# Lab notebook: a nanobody against Salinicola arsenate reductase

The target was arsenate reductase (glutaredoxin) from Salinicola; the chain used may be one domain of it.

Target sequence: MPTLTLYHNSRCSKSREALALLESRGVEVIERRYLNDPLSREELEGLALRLGDDADQILRREETEWQMRGIDEPTRAQIIDAIVEHPRLMQRPIADDGEYAVVGRPPQAVLQLI

Starting nanobody (VHH) sequence: QVQLQESGGGLVQAGGSLRLSCAASGNISSFSTYGWYRQAPGKEREFVAGIGGDRTIEADSVKGRFTISRDNAKNTVYLQMNSLKPEDTAVYYCAATYYYDIDEYWGQGTQVTVSS

Predicted structure:
Amino acid sequence: MPTLTLYHNSRCSKSREALALLESRGVEVIERRYLNDPLSREELEGLALRLGDDADQILRREETEWQMRGIDEPTRAQIIDAIVEHPRLMQRPIADDGEYAVVGRPPQAVLQLI
Amino acid sequence: QVQLQESGGGLVQAGGSLRLSCAASGNISSFSTYGWYRQAPGKEREFVAGIGGDRTIEADSVKGRFTISRDNAKNTVYLQMNSLKPEDTAVYYCAATYYYDIDEYWGQGTQVTVSS
Repeated sequence: MPTLTLYHNSRCSKSREALALLESRGVEVIERRYLNDPLSREELEGLALRLGDDADQILRREETEWQMRGIDEPTRAQIIDAIVEHPRLMQRPIADDGEYAVVGRPPQAVLQLI
Repeated sequence: QVQLQESGGGLVQAGGSLRLSCAASGNISSFSTYGWYRQAPGKEREFVAGIGGDRTIEADSVKGRFTISRDNAKNTVYLQMNSLKPEDTAVYYCAATYYYDIDEYWGQGTQVTVSS
């Protein structure tokens, strides 16, 4: 079975559900607790590439910290800058097999990688 | 732990004014970010205004009519709503975020109804 990285916040119910789904399938999961161990700009750029057409979903747009920037049509660079500055703006959960990544909303979407 | 309580909603005639209050309790610093949101029946919740640090922003739909402010001594954020329109009818929610790695907290909401 493949080893997946899960970008995870244990206080998020969807993040916990995604982890449980992967573990129930026997997947070895590396948990990246991105709030305690934030992603670098380079890591976020790579993750956005692996998300493909869903790359802009890496940002939690509903957050007041994002809304305060007042940006209507953000560039990828502006999105990544915001997450580097405020890691809490990063969407979770995200599953990543090193080649492809998927946002786990709904949590079952992470199963696409297995 | 943060508790948010909205107040100041009610029924008002078009063209009138209301001031909403969001009182925060618990150990929340003056550097927290606060936002006002609203949700009309059958519509998605939308951002209305936000305040964090020395910065404020009001959504384009309310700019010039609504002003967000805060009183740090009272841990209270206000939304001054002027020139109210029937389209402003909604449940208004206050949201707040601790300075670091803290989930966004939400109040229960206060109803604003603007009659024509």

Structures and binding outcomes alike were computed with a structure prediction model, and nothing here was measured in the lab. Residues are numbered sequentially along each chain, not by an antibody scheme.

## Positions across CDR1, CDR2 and CDR3

Step 1. With I51Y/D101T/D103E, the binder was expected to bind less tightly than its parent, the starting design. I51 sat in CDR2, D101 and D103 in CDR3. The mutations gave CDR2 a larger, aromatic side chain, removed one acid from CDR3 and lengthened another. Neither parent nor variant had a reliably predicted placement on the target, so no contact could explain the drop. The starting design remained the parent.

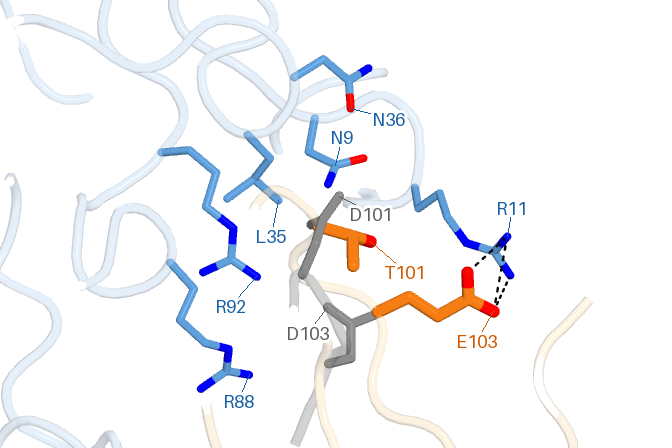
Close-up of D101T and D103E, with the old side chains in gray, the new ones in orange and target residues including R11, L35, R88 and R92 in blue. The close-ups each come from a single predicted structure, whose polar contacts are dashed; a bond that most other predictions lack is treated as absent in the text.

Step 2. Given G35H/R55M/T97D, the variant was expected to fall short of the parent in binding the target. G35 was in CDR1, R55 in CDR2 and T97 in CDR3. Histidine added a ring where glycine had no side chain, methionine replaced a positive charge with a neutral, greasy chain, and aspartate introduced a negative charge. Again the model settled on no trustworthy pose before or after, leaving the cause open. The parent was unchanged.

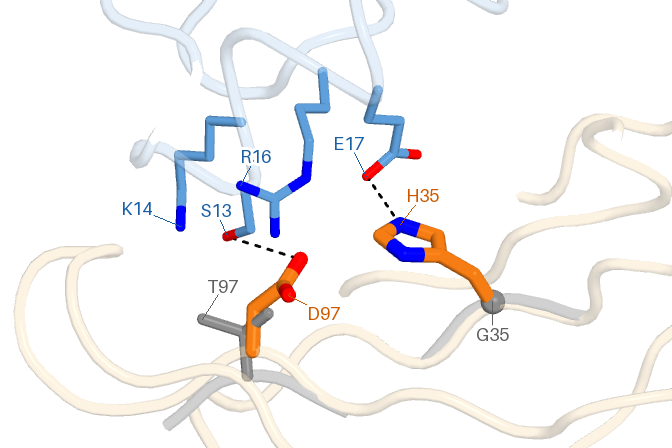
Close-up of G35H and T97D, with the old binder laid onto the new pose and target residues S13, K14, R16 and E17 drawn.

Step 3. The binder with T33K/I57L was predicted to underperform the parent. At CDR1 position 33, a small polar threonine became a long, positively charged lysine; at CDR2 position 57, isoleucine became leucine, a hydrophobic residue of the same size but different shape. The second change was the milder one chemically, but the two were tried together and neither could be singled out. With no dependable interface in either model, the contacts offered no reason. The starting design stayed in place.

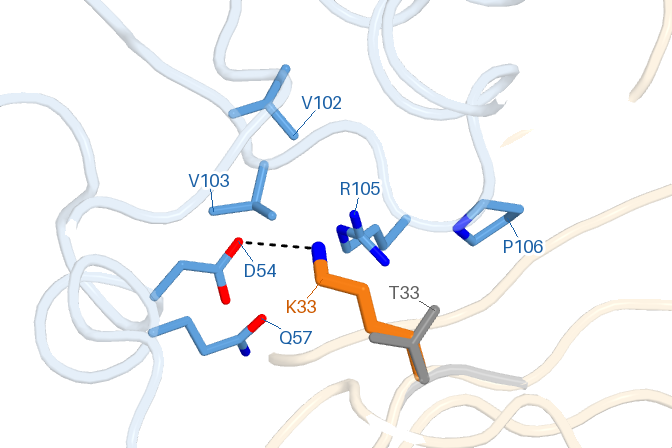
Close-up of T33K, with the old binder laid onto the new pose and target residues including D54, Q57, R105 and P106 drawn.

Step 4. Honestly, the Y34D/G50L/I51K mutant looked like a step backward in predicted binding. Y34 in CDR1 gave up its aromatic ring for a negative charge. In CDR2, G50 gained a bulky hydrophobic side chain, while I51 exchanged a hydrophobic one for a positive charge. These were large changes in character, yet neither model placed the binder confidently, so their effects at the interface stayed unknown. The parent was kept.

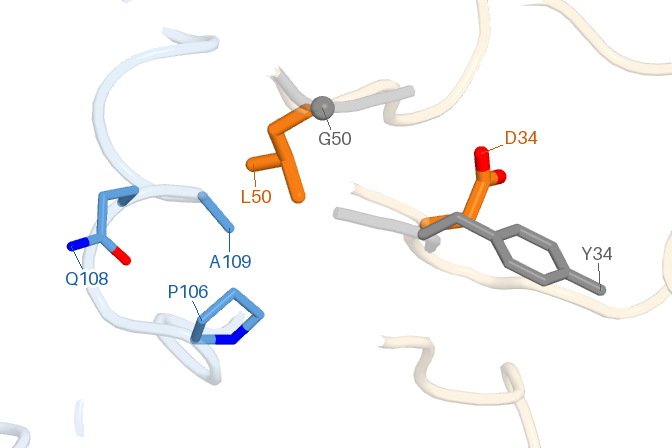
Close-up of Y34D and G50L, with the old binder laid onto the new pose and target residues P106, Q108 and A109 drawn.

## CDR2 position 52 and the CDR3 loop

Step 5. Logged G52L/T97S. Predicted affinity for the target: improved, by a large margin. The parent had no reliable pose; the variant did. In CDR2, L52 now lay against the target's M68, a contact that glycine, with no side chain, could not have offered. In CDR3, S97 sat lightly beside the target's E63 and R88. Hydrophobic contact between leucine and methionine probably suited this patch, though the two mutations were not separated. Both were carried forward.

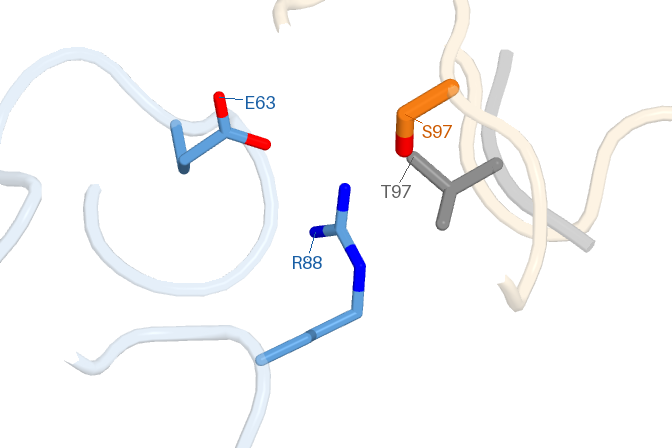
Close-up of T97S beside target residues E63 and R88.

Step 6. Against the parent, R55N/Y99S/I102A likely won on binding, by a plain margin. N55 in CDR2 stayed in light contact with the target's M68, as R55 had been, and S99 in CDR3 stayed just as lightly beside R88. The backbone of residue 102, already hydrogen bonded to the target's R60, now reached R88 as well. Elsewhere, the binder's T33 gained a hydrogen bond and packing with E65, while D101 gave up its contacts with N9 and Y34 for a backbone hydrogen bond to R88. Smaller side chains at 99 and 102 may have let CDR3 settle closer, but the credit stayed shared. All three mutations joined the parent.

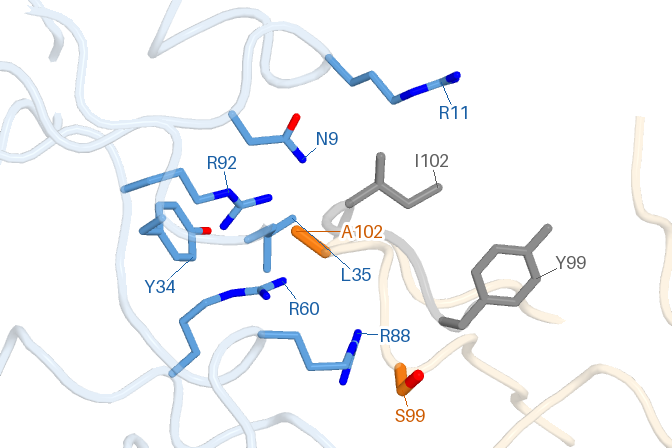
Close-up of Y99S and I102A, with target residues including Y34, L35, R60 and R88 drawn.

Step 7. With G35S/L52F/E104F, the binder was expected to bind far less tightly. In the parent, G35 lay near the target's T64, L52 was nestled against E65, M68 and H86, and E104 hydrogen bonded to T64 despite having the acidic E63 close by. The variant lost a reliable pose altogether. Phenylalanine at 104 could not replace glutamate's side-chain hydrogen bond, which may have contributed, but the serine and the bulkier ring at 52 arrived in the same step. None of the three was kept.

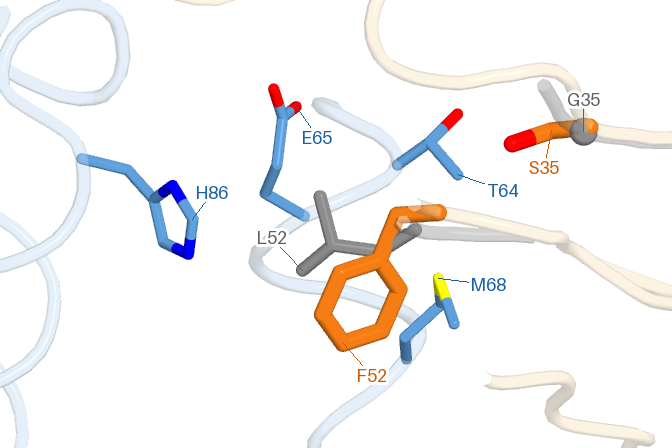
Close-up of G35S and L52F, with the variant laid onto the earlier design's pose and target residues T64, E65, M68 and H86 drawn.

Step 8. Given T33L/Y34H/S97N, the variant was expected to fall far short of the parent in binding the target. T33 had packed beside the target's T64 and E65 and hydrogen bonded to E65; Y34 had only grazed T64, and S97 had sat near E65 and R88. No dependable placement survived the changes. Leucine is bulkier than threonine, so crowding at 33 was one possible cause, but the step could not separate it from the mutations at 34 and 97. The parent stood.

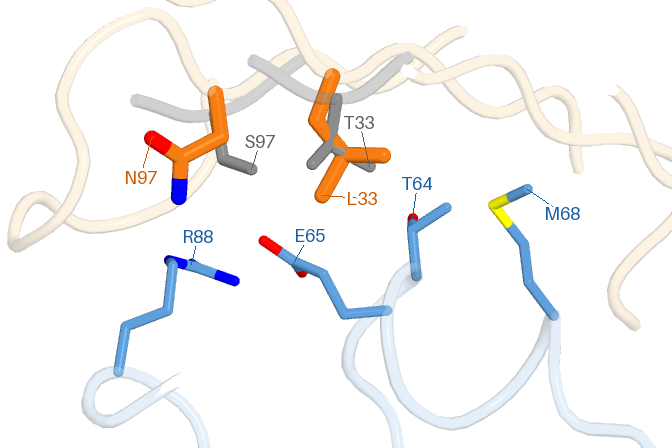
Close-up of T33L and S97N, with the variant laid onto the earlier design's pose and target residues T64, E65, M68 and R88 drawn.

## The middle of CDR2 and the acidic end of CDR3

Step 9. The binder with T56I/I57R/D101E was predicted to outbind the parent, by a plain margin. I56 touched the target's M68 only lightly, as T56 had. R57 kept the packing on M68, extended it to G70 and added a side-chain hydrogen bond to the backbone of Q67. In CDR3, E101 formed a salt bridge with R11 and kept its backbone hydrogen bond to R88. D103 exchanged its own backbone bond to R88 for salt bridges with R60 and R92, and E104 now packed against E63. The added pairing of binder acids with target arginines plausibly helped, though the three mutations shared the gain. All were carried forward.

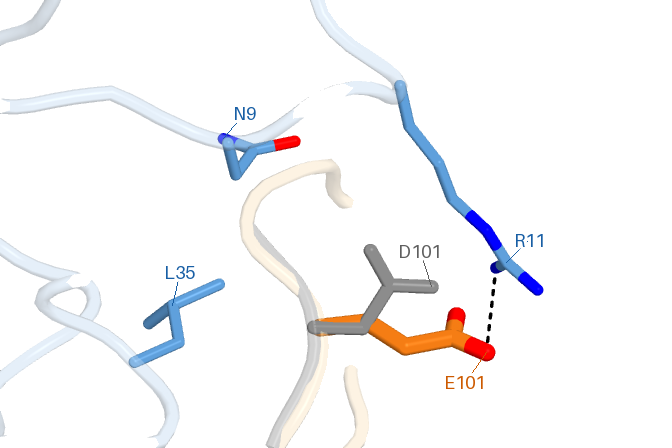
Close-up of D101E, with target residues N9, R11 and L35 drawn.

Step 10. Honestly, the T33V/L52I/E104Q mutant looked like a large step backward in predicted binding. V33 kept its packing on the target's T64 and E65 but lost the hydrogen bond to E65. I52 held on to E65 and M68 but no longer reached H86. Q104 removed a negative charge from beside E63 and E65, kept its bonds to T64 and added one to the backbone of E62. The binder's R45 and W106 also gained contacts with E62. The different shape of isoleucine may have cost the H86 contact, but the contacts as a whole did not account for so large a drop. The parent was retained.

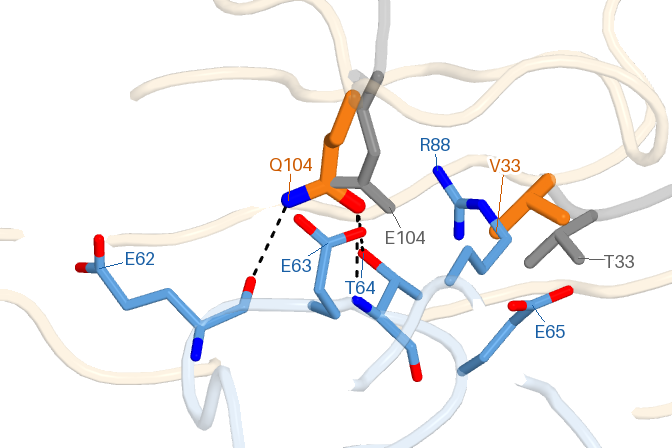
Close-up of T33V and E104Q, with target residues E62, E63, T64, E65 and R88 drawn.

Step 11. Logged N55V/R57S/D103W. Predicted affinity for the target: much worsened. In the parent, N55 lay lightly by M68, R57 packed on M68 and G70 while bonding to the backbone of Q67, and D103 bridged R60 and R92. The variant had no trustworthy pose. Tryptophan has no negative charge to pair with those two arginines, a likely but unproven part of the loss, since R57 was shortened to serine and N55 made hydrophobic at the same time. The mutations were dropped.

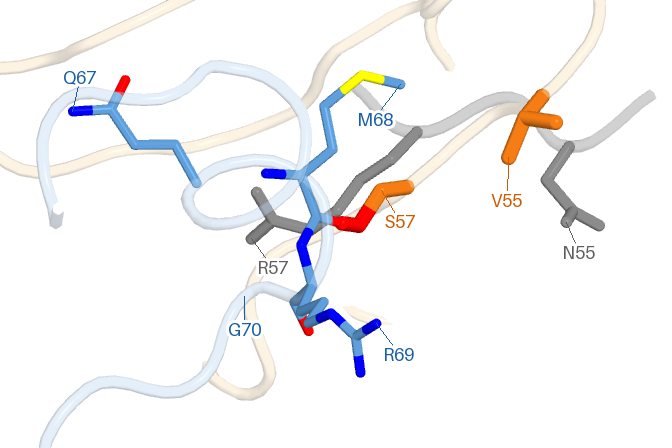
Close-up of N55V and R57S, with target residues Q67, M68, R69 and G70 drawn.

Step 12. Against the parent, I51V/Y98M/D103E likely tied on binding. V51 remained in slight contact with the target's M68, and M98 with R88, much like the residues they replaced. E103 kept the salt bridge with R92 but lost the one with R60. S97 gained a hydrogen bond to E65, while L52 lost its packing on E65 and R57 its bond to the Q67 backbone. Glutamate preserved the negative charge at 103, and the gains and losses may roughly have cancelled. With no predicted advantage, the variant was not carried forward.

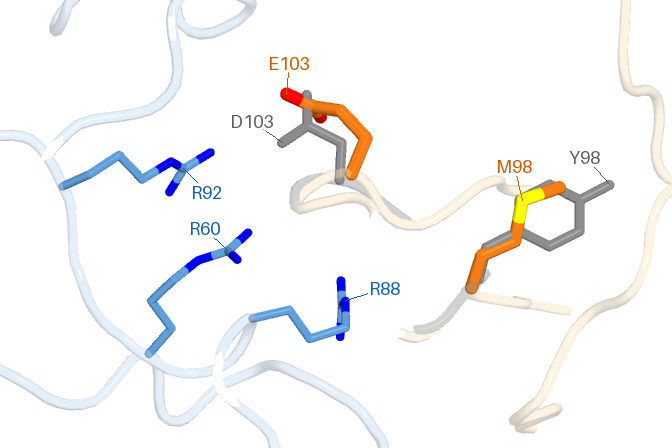
Close-up of Y98M and D103E, with target residues R60, R88 and R92 drawn.

## CDR3 and its neighbours in CDR1 and CDR2

Step 13. With I51T/Y100R/E101K, the binder was expected to bind far less tightly. R100 made striking new contacts: a salt bridge with the target's E65, a hydrogen bond and packing with H86, and a backbone hydrogen bond to R88. But K101 lost the salt bridge with R11 and the backbone bond to R88, gaining only a side-chain bond to the backbone of L35. T33 also let go of E65, and L52 of H86. Reversing the charge at 101, near target arginines, was probably unfavorable, though the step did not isolate it. The parent was unchanged.

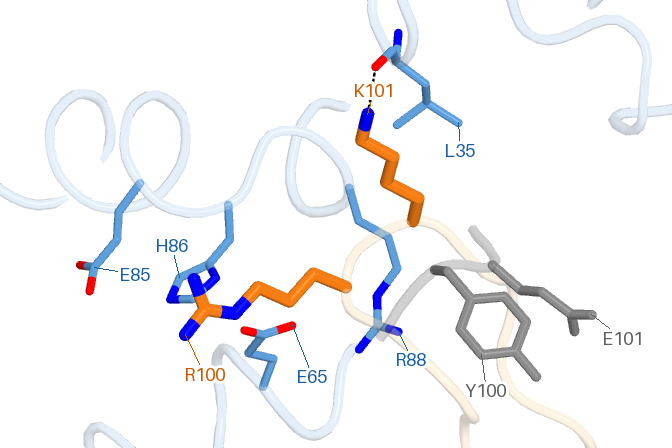
Close-up of Y100R and E101K, with the old binder laid onto the new pose and target residues including L35, E65, H86 and R88 drawn.

Step 14. Given G50I/N55Y/A102Q, the variant was expected to fall far short of the parent in binding the target. G50 and N55 had each made slight contact with M68, and A102 had used its backbone to hydrogen bond with R60 and R88. No reliable pose remained. All three replacements were larger, so crowding was a reasonable suspicion, but nothing showed which one mattered. None was retained.

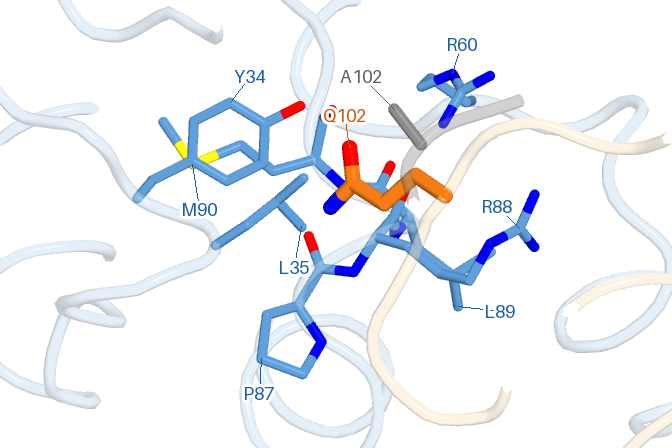
Close-up of A102Q, with the variant laid onto the earlier design's pose and target residues including L35, R60, P87 and R88 drawn.

Step 15. The binder with L52P/E101V was predicted to underperform the parent by a large margin. L52 had packed on the target's E65, M68 and H86; E101 had paired with R11 and bonded through its backbone to R88. The variant's placement was no longer dependable. Proline is shorter and stiffer than leucine and may not have filled the same space, but valine had removed the charge at 101 in the same step. The parent was kept.

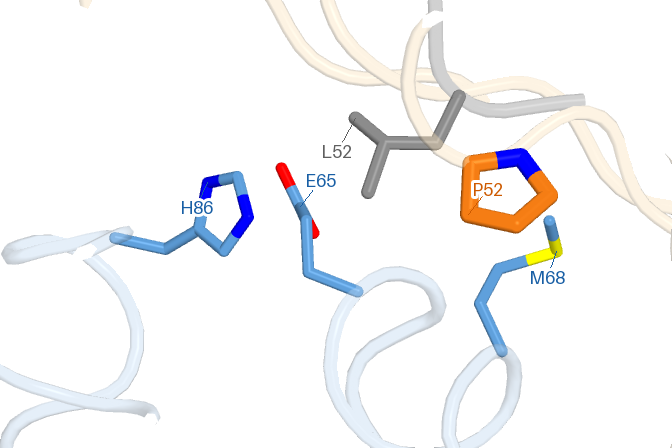
Close-up of L52P, with the variant laid onto the earlier design's pose and target residues E65, M68 and H86 drawn.

Step 16. Honestly, the S97M mutant looked like a large step backward in predicted binding. This was a single mutation, so the effect belonged to it. M97 packed more fully on the target's E65 and R88 than S97 had, yet T33 lost both its hydrogen bond and its packing with E65, and L52 lost H86. The bulkier methionine probably crowded its neighbours, gaining local contact at their expense. Serine stayed at 97.

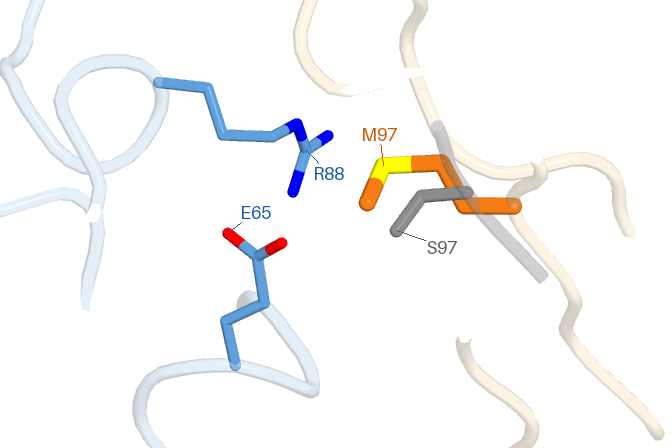
Close-up of S97M beside target residues E65 and R88.

Step 17. Logged T33A. Predicted affinity for the target: improved, by a plain margin. This too was a single mutation. A33 still packed against T64 and E65 but could not make the side-chain hydrogen bond that T33 had made to E65. S97 now formed a hydrogen bond to E65 instead. The smaller alanine may have left room for that exchange. T33A was carried forward.

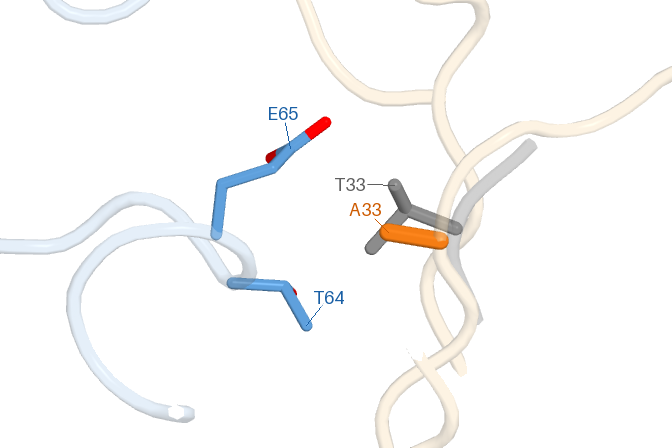
Close-up of T33A beside target residues T64 and E65.

The best design overall was the step 17 variant, predicted to bind far better than the start. It carried T33A/G52L/R55N/T56I/I57R/T97S/Y99S/D101E/I102A.

Final nanobody sequence: QVQLQESGGGLVQAGGSLRLSCAASGNISSFSAYGWYRQAPGKEREFVAGILGDNIREADSVKGRFTISRDNAKNTVYLQMNSLKPEDTAVYYCAASYSYEADEYWGQGTQVTVSS

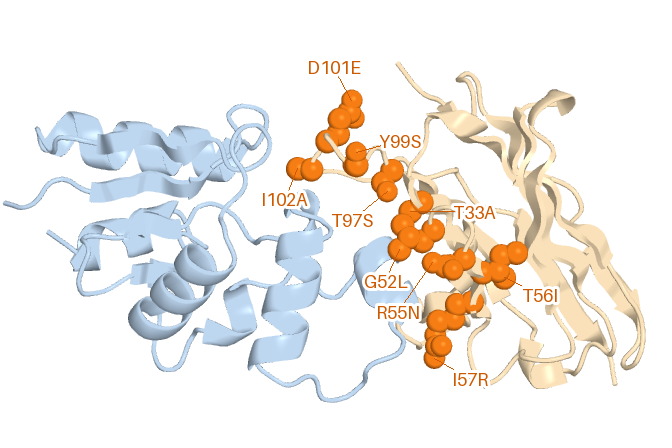
The whole final complex, with the target in pale blue, the binder in pale orange and the side chains that differ from the start shown as orange spheres.

## What this target wants from a binder

The predictions favored a hydrophobic side chain in CDR2 facing M68 and H86. Leucine at 52 filled that role; phenylalanine, isoleucine and proline all appeared in weaker variants, though always alongside other mutations. R57 added packing on M68 and G70, and it arrived in an improving step.

CDR3 faced target arginines, and acids suited it. D103 paired with R60 and R92; glutamate there was tolerated in one combination, while tryptophan came with a large predicted loss. At 101, an acid was favored over lysine or valine, again with the caveat of shared steps. In the final model its contact was a backbone hydrogen bond to R88, so the R11 salt bridge seen earlier was not a fixed requirement. E104 is worth keeping for its bonds to T64, even with E63 and E65 nearby.

Small residues were favored where the loops met E65 and R88. The clearest evidence came from the single mutations: alanine beat threonine at 33, and methionine at 97 was strongly disfavored against serine. A102 contributed through its backbone, and glutamine there accompanied a large loss. The framework helped too, with Y37 bonding to T64 and F47 packing on Q67.

The predictions therefore advise against bulk at 33 and 97, and against positive charge at 101. They also caution against judging a mutation by its own new contacts: R100 and M97 both gained some, while neighbouring contacts were lost and predicted binding fell.